The starting design was an antibody Fv that sat across the surface loops of a VWA-like domain-containing protein from Geobacter sp. SVR. Every structure and outcome here was computed, and nothing was measured.

Target: MREHRRFGHDTPGIRKRKRLNLLVGVDVSDSTNIVAVREAFAAELMQVARGRDAAITVLYANSRIQHIESFKGSAGVVQRYDGGGFTDLRPVFDYARTMHPLPAAVIYLTDGIGPAPEQMEFPTLWVLTVEGGKPVPWGLELRLDV

Starting design: VH: EVQLQESGPSLVKPSQTLSLTCSVTGDSIIRGIWSWIRKFPGNKLEYMGYIRGKRRIYYHPSLKSRISITRDTSKNQYYLQLNSVTTEDTATYYCARFPPGYWGQGTSVTVSS VL: DIVLTQSPATLSVTPGDSVSLSCRASQSVGSMLHWYQQKSHESPRLLIKYATTSISGIPSRFSGSGSGTDFTLSINSVETEDFGMYFCQQFIDNSSTFGGGTKLEIK

A model of the two together, with the target as the first chain:
Amino acid sequence: MREHRRFGHDTPGIRKRKRLNLLVGVDVSDSTNIVAVREAFAAELMQVARGRDAAITVLYANSRIQHIESFKGSAGVVQRYDGGGFTDLRPVFDYARTMHPLPAAVIYLTDGIGPAPEQMEFPTLWVLTVEGGKPVPWGLELRLDV
Amino acid sequence: EVQLQESGPSLVKPSQTLSLTCSVTGDSIIRGIWSWIRKFPGNKLEYMGYIRGKRRIYYHPSLKSRISITRDTSKNQYYLQLNSVTTEDTATYYCARFPPGYWGQGTSVTVSS
Amino acid sequence: DIVLTQSPATLSVTPGDSVSLSCRASQSVGSMLHWYQQKSHESPRLLIKYATTSISGIPSRFSGSGSGTDFTLSINSVETEDFGMYFCQQFIDNSSTFGGGTKLEIK
């Protein structure tokens, strides 16, 4: 197995080789497990990644990380995941600290009900359900209209 | 200040449906985890289930075939229905919100002929 | 189902004593555990949330410790108002269960 990316398939001389590395949290504790919500979230991820070469790691979490998916280029559709249960928002951020390279940002779809870190070193966008609220004073907020 | 108050019958006959209301004041039920919990004679607590958001529901597996939890946001109330009750359903029933775990005063329900 | 085992079942103490109440989970619940006090004819009162986090309005003599499977509620210098039942509750994943309780009573 000796097929390498160095086999001349990269586009030489392009300064935009640095990939945007995003960590996406999806709260699967039931409040976000609606097709319209997931489709609206996927559309917002596409906007964040517009014009960029992005690597996206998606963590589906309730009180624990239940499933991990990875995407490159344009964001895939965030799938329905039958998780349910209670929420702990902290494991997603603990995972972020273990990533190599570290994520440029964390984007978290949630209703905001659960414990969250008191402080955070990663730029964070809280993507909130229509009935949700930001769990902490830090980070940016984007409210879905569905 | 958030307050929860259970209401409903104190006596229900076997095979009937137990229906309870939780009235909430001091905050909207639109956000939060709105639970039903019961305490049996002998101080054993059982988490029956919750409603979270519009229609997100959890039920304890032992009750799944006969429990229903619903809400009415215009009245700021949520409800418990427990079908086909037996004397083993005799308990004090509480409504509660998480986080941080606000509880109602509880309502005693006896299932008896 | 995750079983929470509380011990001892009954703890008899004199006011002024310091005590520890145990809650053990049959599998890890991380920090997703609450402690409650319930006195006769009252609803449960939240003492400690998420295993260790204090609650505004709860006396500082109450503290919680532990994570995973082993949890402790500590009461430093028990007062007469502290007698009653104590319960732990877990809420990991998509279930929630309570321990059987510890009765704290006057010696």

Numbering is sequential along each chain, not by an antibody scheme. Heavy-chain Arg52 formed salt bridges with target Asp27 and Asp111, side chains from both antibody chains surrounded target Phe86, and heavy-chain Ile30, Arg31 and Arg71 met target Glu131.

Trial 1 changed light-chain aspartate 93 to tryptophan. This CDR-L3 aspartate had formed a salt bridge with target Arg64 and hydrogen bonds with Ser63, Gln66 and the Phe86 backbone. The variant scored far below the start and could not be placed reliably. A bulky, uncharged ring probably suited this polar patch poorly.

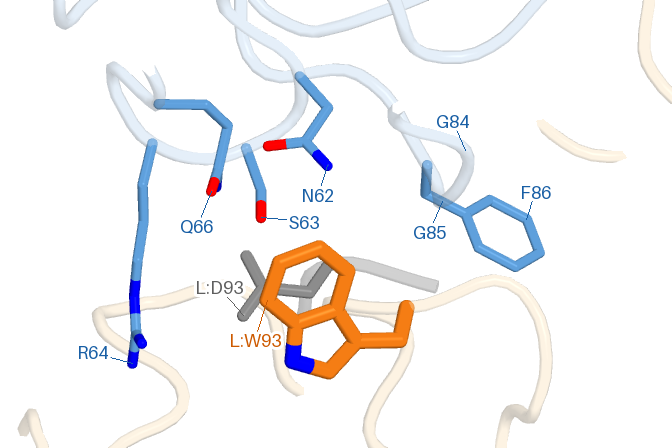
Light-chain aspartate 93 (gray) to tryptophan (orange), with target residues including Ser63, Arg64 and Gln66 in blue. Only one of the repeated predictions is pictured each time, with dashes for its possible hydrogen bonds; the text follows the consensus of the predictions, so the two can differ.

Trial 2 changed light-chain phenylalanine 91, which lay against target Phe86, to threonine. The modelled interface improved, making this the current lead. Threonine kept the Phe86 contact, although light-chain Asp93 lost its bonds to target Ser63 and Arg64. The contacts alone did not explain the gain, but a smaller side chain may have eased crowding.

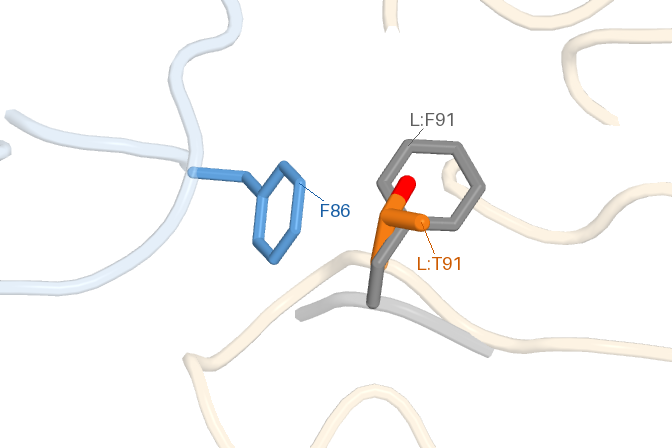
Light-chain phenylalanine 91 to threonine, beside target Phe86.

Trial 3 combined light-chain tyrosine 50 to lysine with light-chain isoleucine 92 to phenylalanine. The tyrosine had rested on target Pro115, and the isoleucine on Ser63 and Arg64. The pair was computed to be strongly unfavorable against the current lead, with no dependable binding arrangement. Losing the ring against proline or adding bulk at 92 could have been responsible.

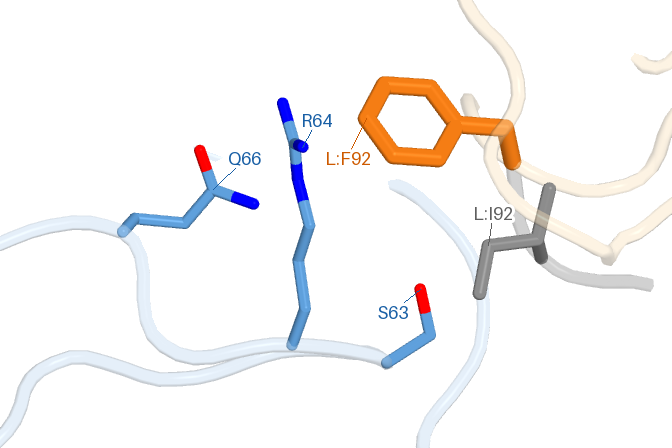
Light-chain isoleucine 92 to phenylalanine, near target Ser63, Arg64 and Gln66.

Trial 4 took heavy-chain lysine 54 to arginine and light-chain asparagine 94 to serine. The lysine had contacted target Glu131, while the asparagine hydrogen-bonded to the Gly85 backbone. This design scored above the current lead, and both substitutions were carried forward. Arginine stayed against Glu131, though a backbone hydrogen bond disappeared, and serine kept the Gly85 bond. A compact polar group may have fitted that backbone better, but neither substitution was tested alone.

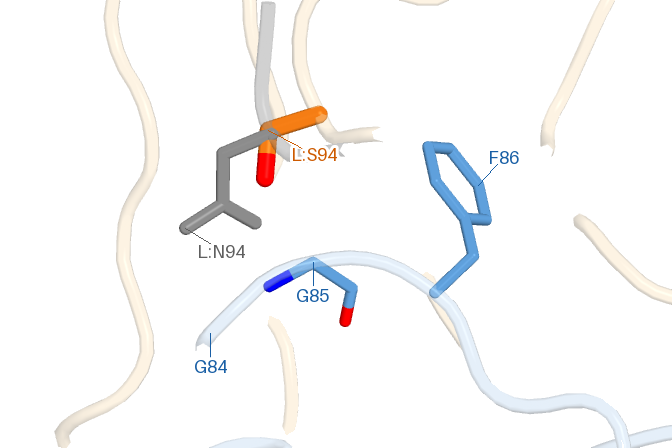
Light-chain asparagine 94 to serine, by target Gly84, Gly85 and Phe86.

Trial 5 returned light-chain threonine 91 to phenylalanine and changed light-chain isoleucine 92 to glycine. Threonine had touched target Phe86, and isoleucine Ser63 and Arg64. The result was inferior by the score. The Phe86 contact and a backbone bond to Ser63 survived, but the packing at 92 vanished, as did the bond from light-chain Ser94 to target Gly85. Both the restored ring and the missing side chain plausibly contributed.

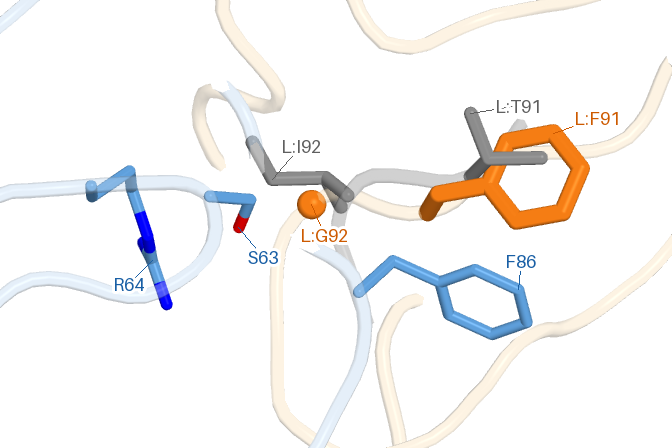
Light-chain threonine 91 to phenylalanine and isoleucine 92 to glycine, with target Ser63, Arg64 and Phe86.

Trial 6 changed heavy-chain isoleucine 30, against target Glu131, to leucine, and light-chain serine 31, hydrogen-bonded to target Arg90, to alanine. It scored about level with the current lead and was not kept. Leucine still met Glu131, alanine only grazed Arg90, and some nearby heavy-chain packing was lost. The Arg90 hydrogen bond seemed dispensable in this combination.

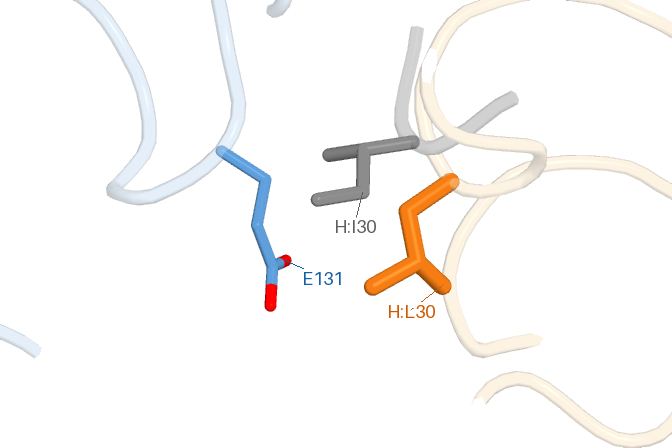
Heavy-chain isoleucine 30 to leucine, beside target Glu131.

Trial 7 changed light-chain threonine 91 to isoleucine and light-chain isoleucine 92 to alanine, the first facing target Phe86 and the second Ser63 and Arg64. The modelled interface deteriorated sharply. Ile91 still reached Phe86, but Ala92 made only glancing contacts and lost the backbone bond to Ser63. As in trial 5, shortening 92 may have removed useful packing, though the accompanying substitution could have mattered too.

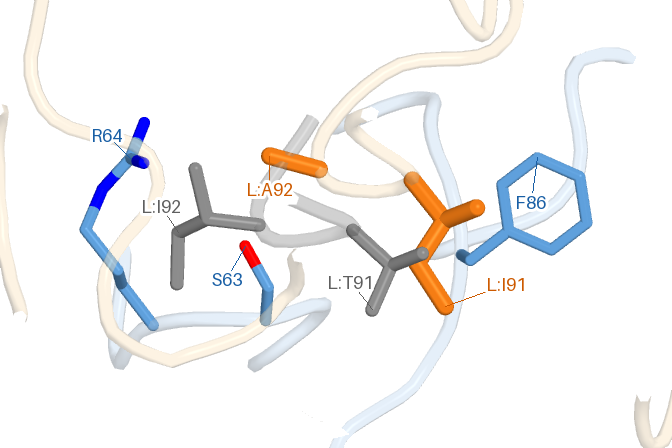
Light-chain threonine 91 to isoleucine and isoleucine 92 to alanine, with target Ser63, Arg64 and Phe86.

Trial 8 changed heavy-chain tyrosine 50, a CDR-H2 residue lying against target Phe86, to aspartate. This was expected to hurt. Aspartate hardly reached Phe86, and heavy-chain Arg52 lost hydrogen bonds to target Ser29 and Thr87. Light-chain Asp93 regained its salt bridge with target Arg64, but that apparently could not compensate for replacing an aromatic partner with a short, charged one.

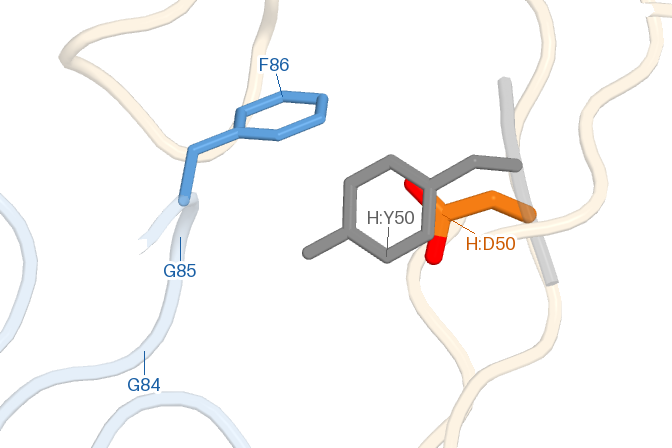
Heavy-chain tyrosine 50 to aspartate, near target Gly85 and Phe86.

Trial 9 paired heavy-chain arginine 31 to serine with light-chain tyrosine 50 to threonine. Arginine had stretched along target Glu131, Gly132 and Gly133, and tyrosine had covered Pro115. The variant fell far below the current lead in score. Serine left that loop and merely brushed target Ile113, whereas threonine contacted Pro115 and Arg90. Lost reach at 31 was a likely cause, although the missing ring could also have counted.

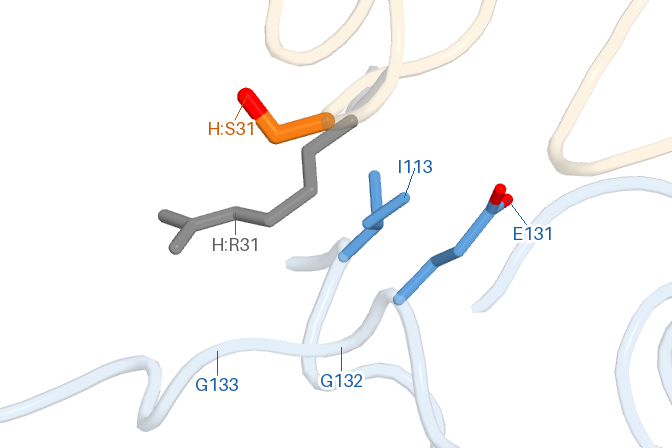
Heavy-chain arginine 31 to serine, with target Ile113, Glu131, Gly132 and Gly133.

Trial 10 changed heavy-chain arginine 56 to asparagine and heavy-chain proline 99 to threonine. Arginine had leaned on target Asp30 and Ser31, while the CDR-H3 proline skimmed Ile113 and Gly114. The combination was computed to be unfavorable. Asparagine only grazed target Ser29 and Asp30, and threonine found no lasting partner. Contacts elsewhere came and went, perhaps because losing the rigid proline altered the loop.

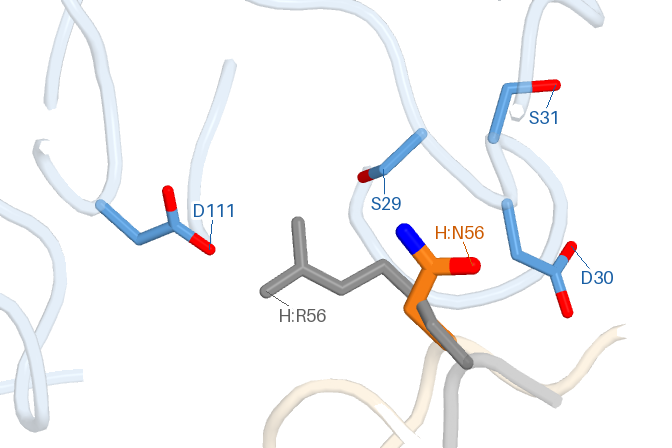
Heavy-chain arginine 56 to asparagine, near target Ser29, Asp30 and Ser31.

Trial 11 took heavy-chain isoleucine 33 to glutamate and light-chain serine 94 to valine. Isoleucine had touched target Phe86 and Ile113, and serine had bonded to the Gly85 backbone. The design was far inferior by the score, and its position on the target was uncertain. Either substitution was suspect, since glutamate brought charge to a hydrophobic contact and valine lacked a hydrogen-bonding side chain.

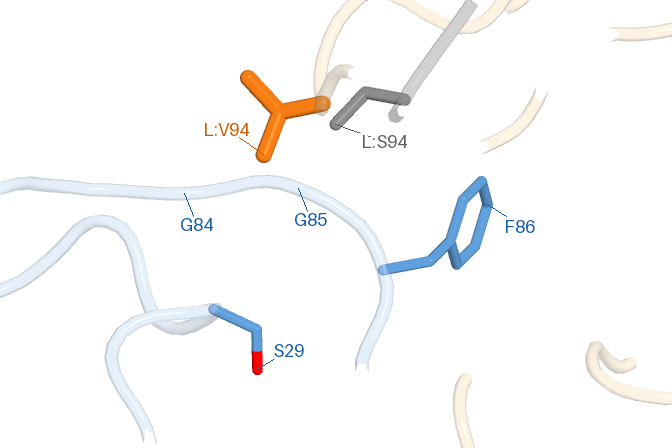
Light-chain serine 94 to valine, by target Gly84, Gly85 and Phe86.

Trial 12 changed heavy-chain arginine 54, beside target Glu131, to asparagine, and light-chain methionine 32, against target Asp88 and Pro115, to arginine. Together they were expected to hurt badly. No trustworthy complex emerged, leaving the cause open. Possibilities included the loss of positive charge near Glu131 and repulsion between the new arginine and target Arg90.

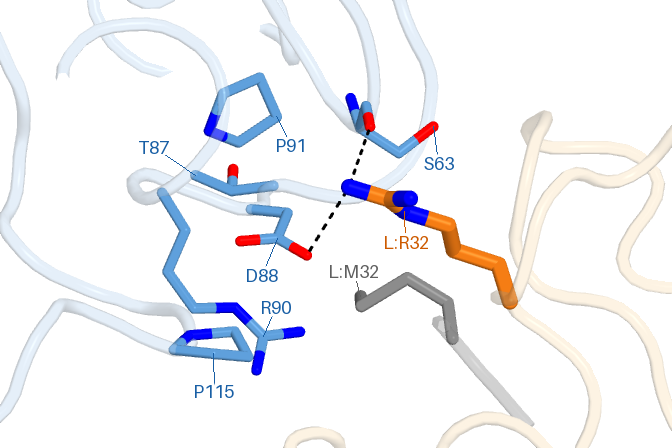
Light-chain methionine 32 to arginine, among target Asp88, Arg90 and Pro115.

Trial 13 changed heavy-chain isoleucine 30 to phenylalanine and heavy-chain isoleucine 33 to glycine, both in CDR-H1. The first had met target Glu131, the second Phe86 and Ile113. The modelled interface deteriorated. Phenylalanine added a contact with target Val130, but glycine lost Phe86 and scarcely reached Ile113. That hydrophobic gap may have outweighed the gains, which included a salt bridge from heavy-chain Arg56 to target Asp27.

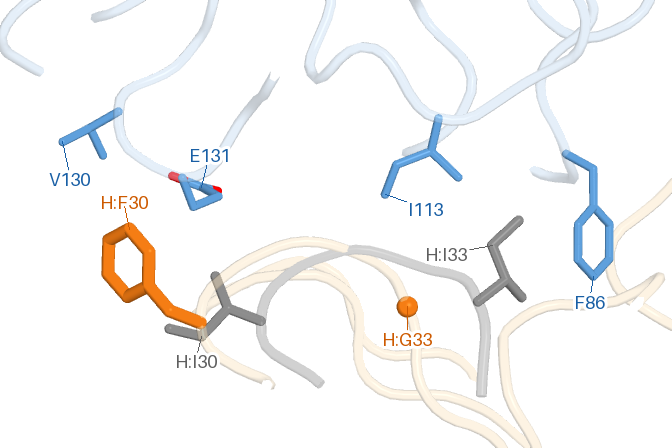
Heavy-chain isoleucine 30 to phenylalanine and isoleucine 33 to glycine, with target Phe86, Ile113, Val130 and Glu131.

Trial 14 combined heavy-chain arginine 31 to histidine with light-chain threonine 91 to phenylalanine. Arginine had spanned target Glu131 through Gly133, and threonine had adjoined Phe86. This scored below the current lead. Histidine bonded to the Glu131 backbone and touched Gly132, but missed Gly133. Phe91 met Phe86, while heavy-chain Phe98 lost that contact and light-chain Ser94 again lost its bond to target Gly85. The pattern suggested crowding by the ring, without clearing histidine.

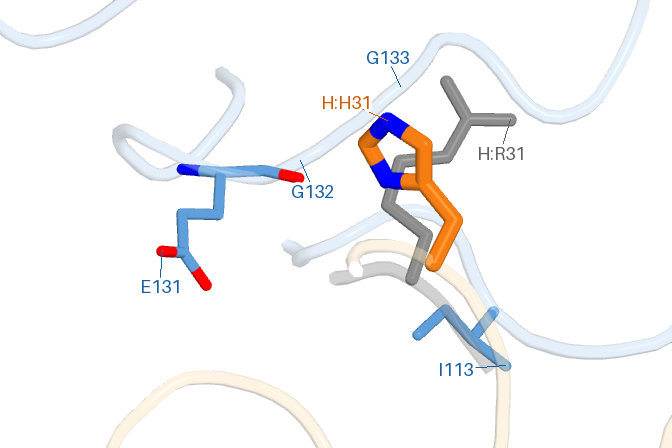
Heavy-chain arginine 31 to histidine, along target Glu131, Gly132 and Gly133.

Trial 15 changed heavy-chain glycine 32, which brushed target Ile113, to threonine, and heavy-chain arginine 54, against target Glu131, to isoleucine. The result was computed to be unfavorable. Both new side chains contacted those partners, but heavy-chain Ile33 lost Ile113, and heavy-chain Arg31 lost target Gly132 and Gly133. Threonine may have displaced its neighbors, and isoleucine offered no charge to complement the glutamate.

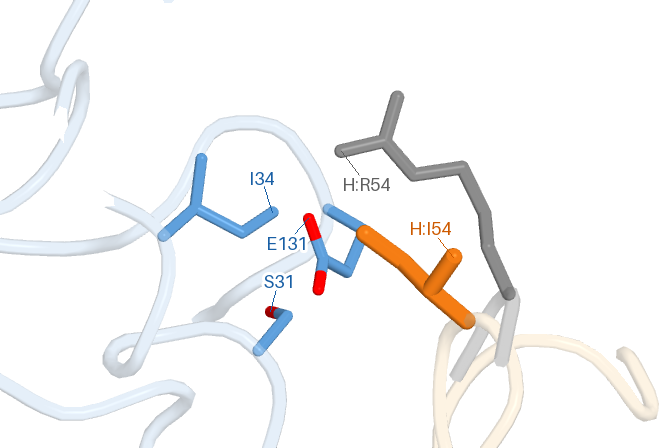
Heavy-chain arginine 54 to isoleucine, near target Ser31, Ile34 and Glu131.

Trial 16 changed light-chain serine 96, another neighbor of target Phe86, to isoleucine. It scored far below the current lead. Isoleucine still touched Phe86, so the contacts gave no explanation. The space may have been too tight for a larger, branched side chain.

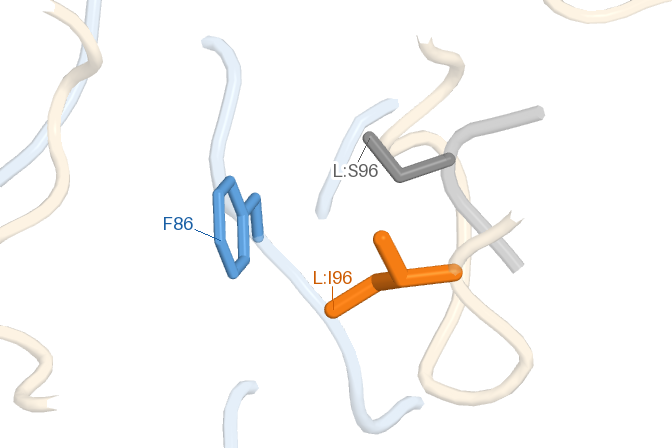
Light-chain serine 96 to isoleucine, beside target Phe86.

Trial 17 changed heavy-chain arginine 56 to serine and light-chain glycine 30 to asparagine. Arginine had lain against target Asp30 and Ser31, while glycine had no consistent partner. The pair was superior by the score, and both were kept. Serine retained the Asp30 contact and hydrogen-bonded to the target Ser29 backbone, whereas asparagine just grazed Ser63. The new bond was a plausible reason, though its effect was not isolated.

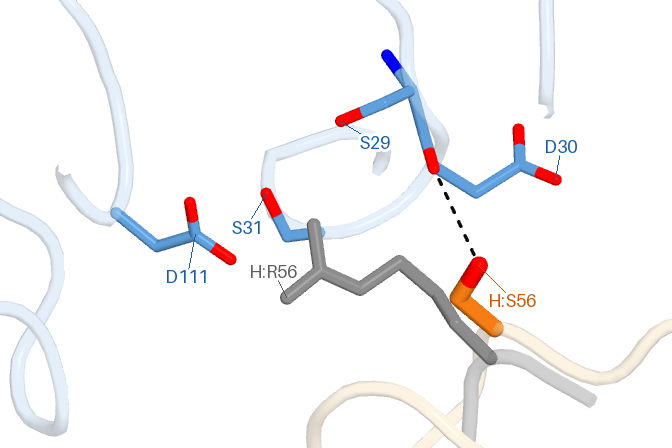
Heavy-chain arginine 56 to serine, near target Ser29, Asp30 and Ser31.

That design was the best overall, carrying heavy-chain Arg54 and Ser56 and light-chain Asn30, Thr91 and Ser94. It scored far above the start, with moderate confidence in its predicted interface.

Final design: VH: EVQLQESGPSLVKPSQTLSLTCSVTGDSIIRGIWSWIRKFPGNKLEYMGYIRGRRSIYYHPSLKSRISITRDTSKNQYYLQLNSVTTEDTATYYCARFPPGYWGQGTSVTVSS VL: DIVLTQSPATLSVTPGDSVSLSCRASQSVNSMLHWYQQKSHESPRLLIKYATTSISGIPSRFSGSGSGTDFTLSINSVETEDFGMYFCQQTIDSSSTFGGGTKLEIK

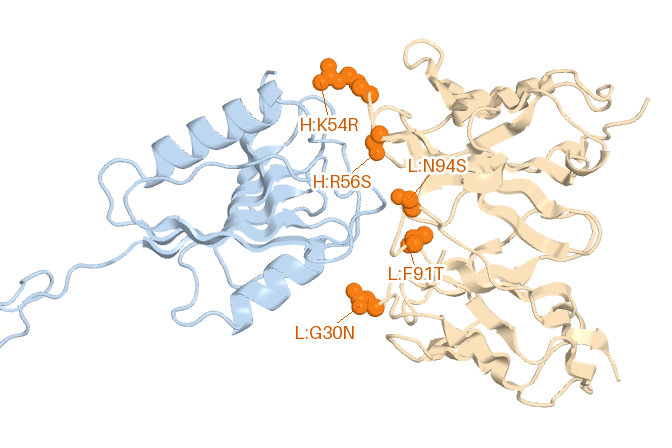
The final complex, with the target in pale blue, the binder in pale orange and side chains that differ from the start as orange spheres.

The predictions favored surrounding target Phe86 and neighboring Ile113 with hydrophobic or aromatic heavy-chain residues (Ile33, Tyr50 and Phe98), while keeping light-chain 91 and 96 small and polar. They also favored designs with serines at light-chain 94 and heavy-chain 56, bonding to the target backbone. Heavy-chain arginines served the acidic patches: Arg52 at target Asp27 and Asp111, and Arg31, Arg54 and Arg71 around Glu131, although Arg52 and Arg71 were never varied. Light-chain Met32, Tyr50 and Ile92 supplied the flanking packing.

The clearest predicted liabilities were bulk at light-chain 91, 93 or 96 and aspartate in place of heavy-chain Tyr50. Less directly, paired substitutions argued against shortening heavy-chain Arg31, heavy-chain Ile33 or light-chain Ile92, removing the charge at heavy-chain 54, or putting charges into the hydrophobic contacts.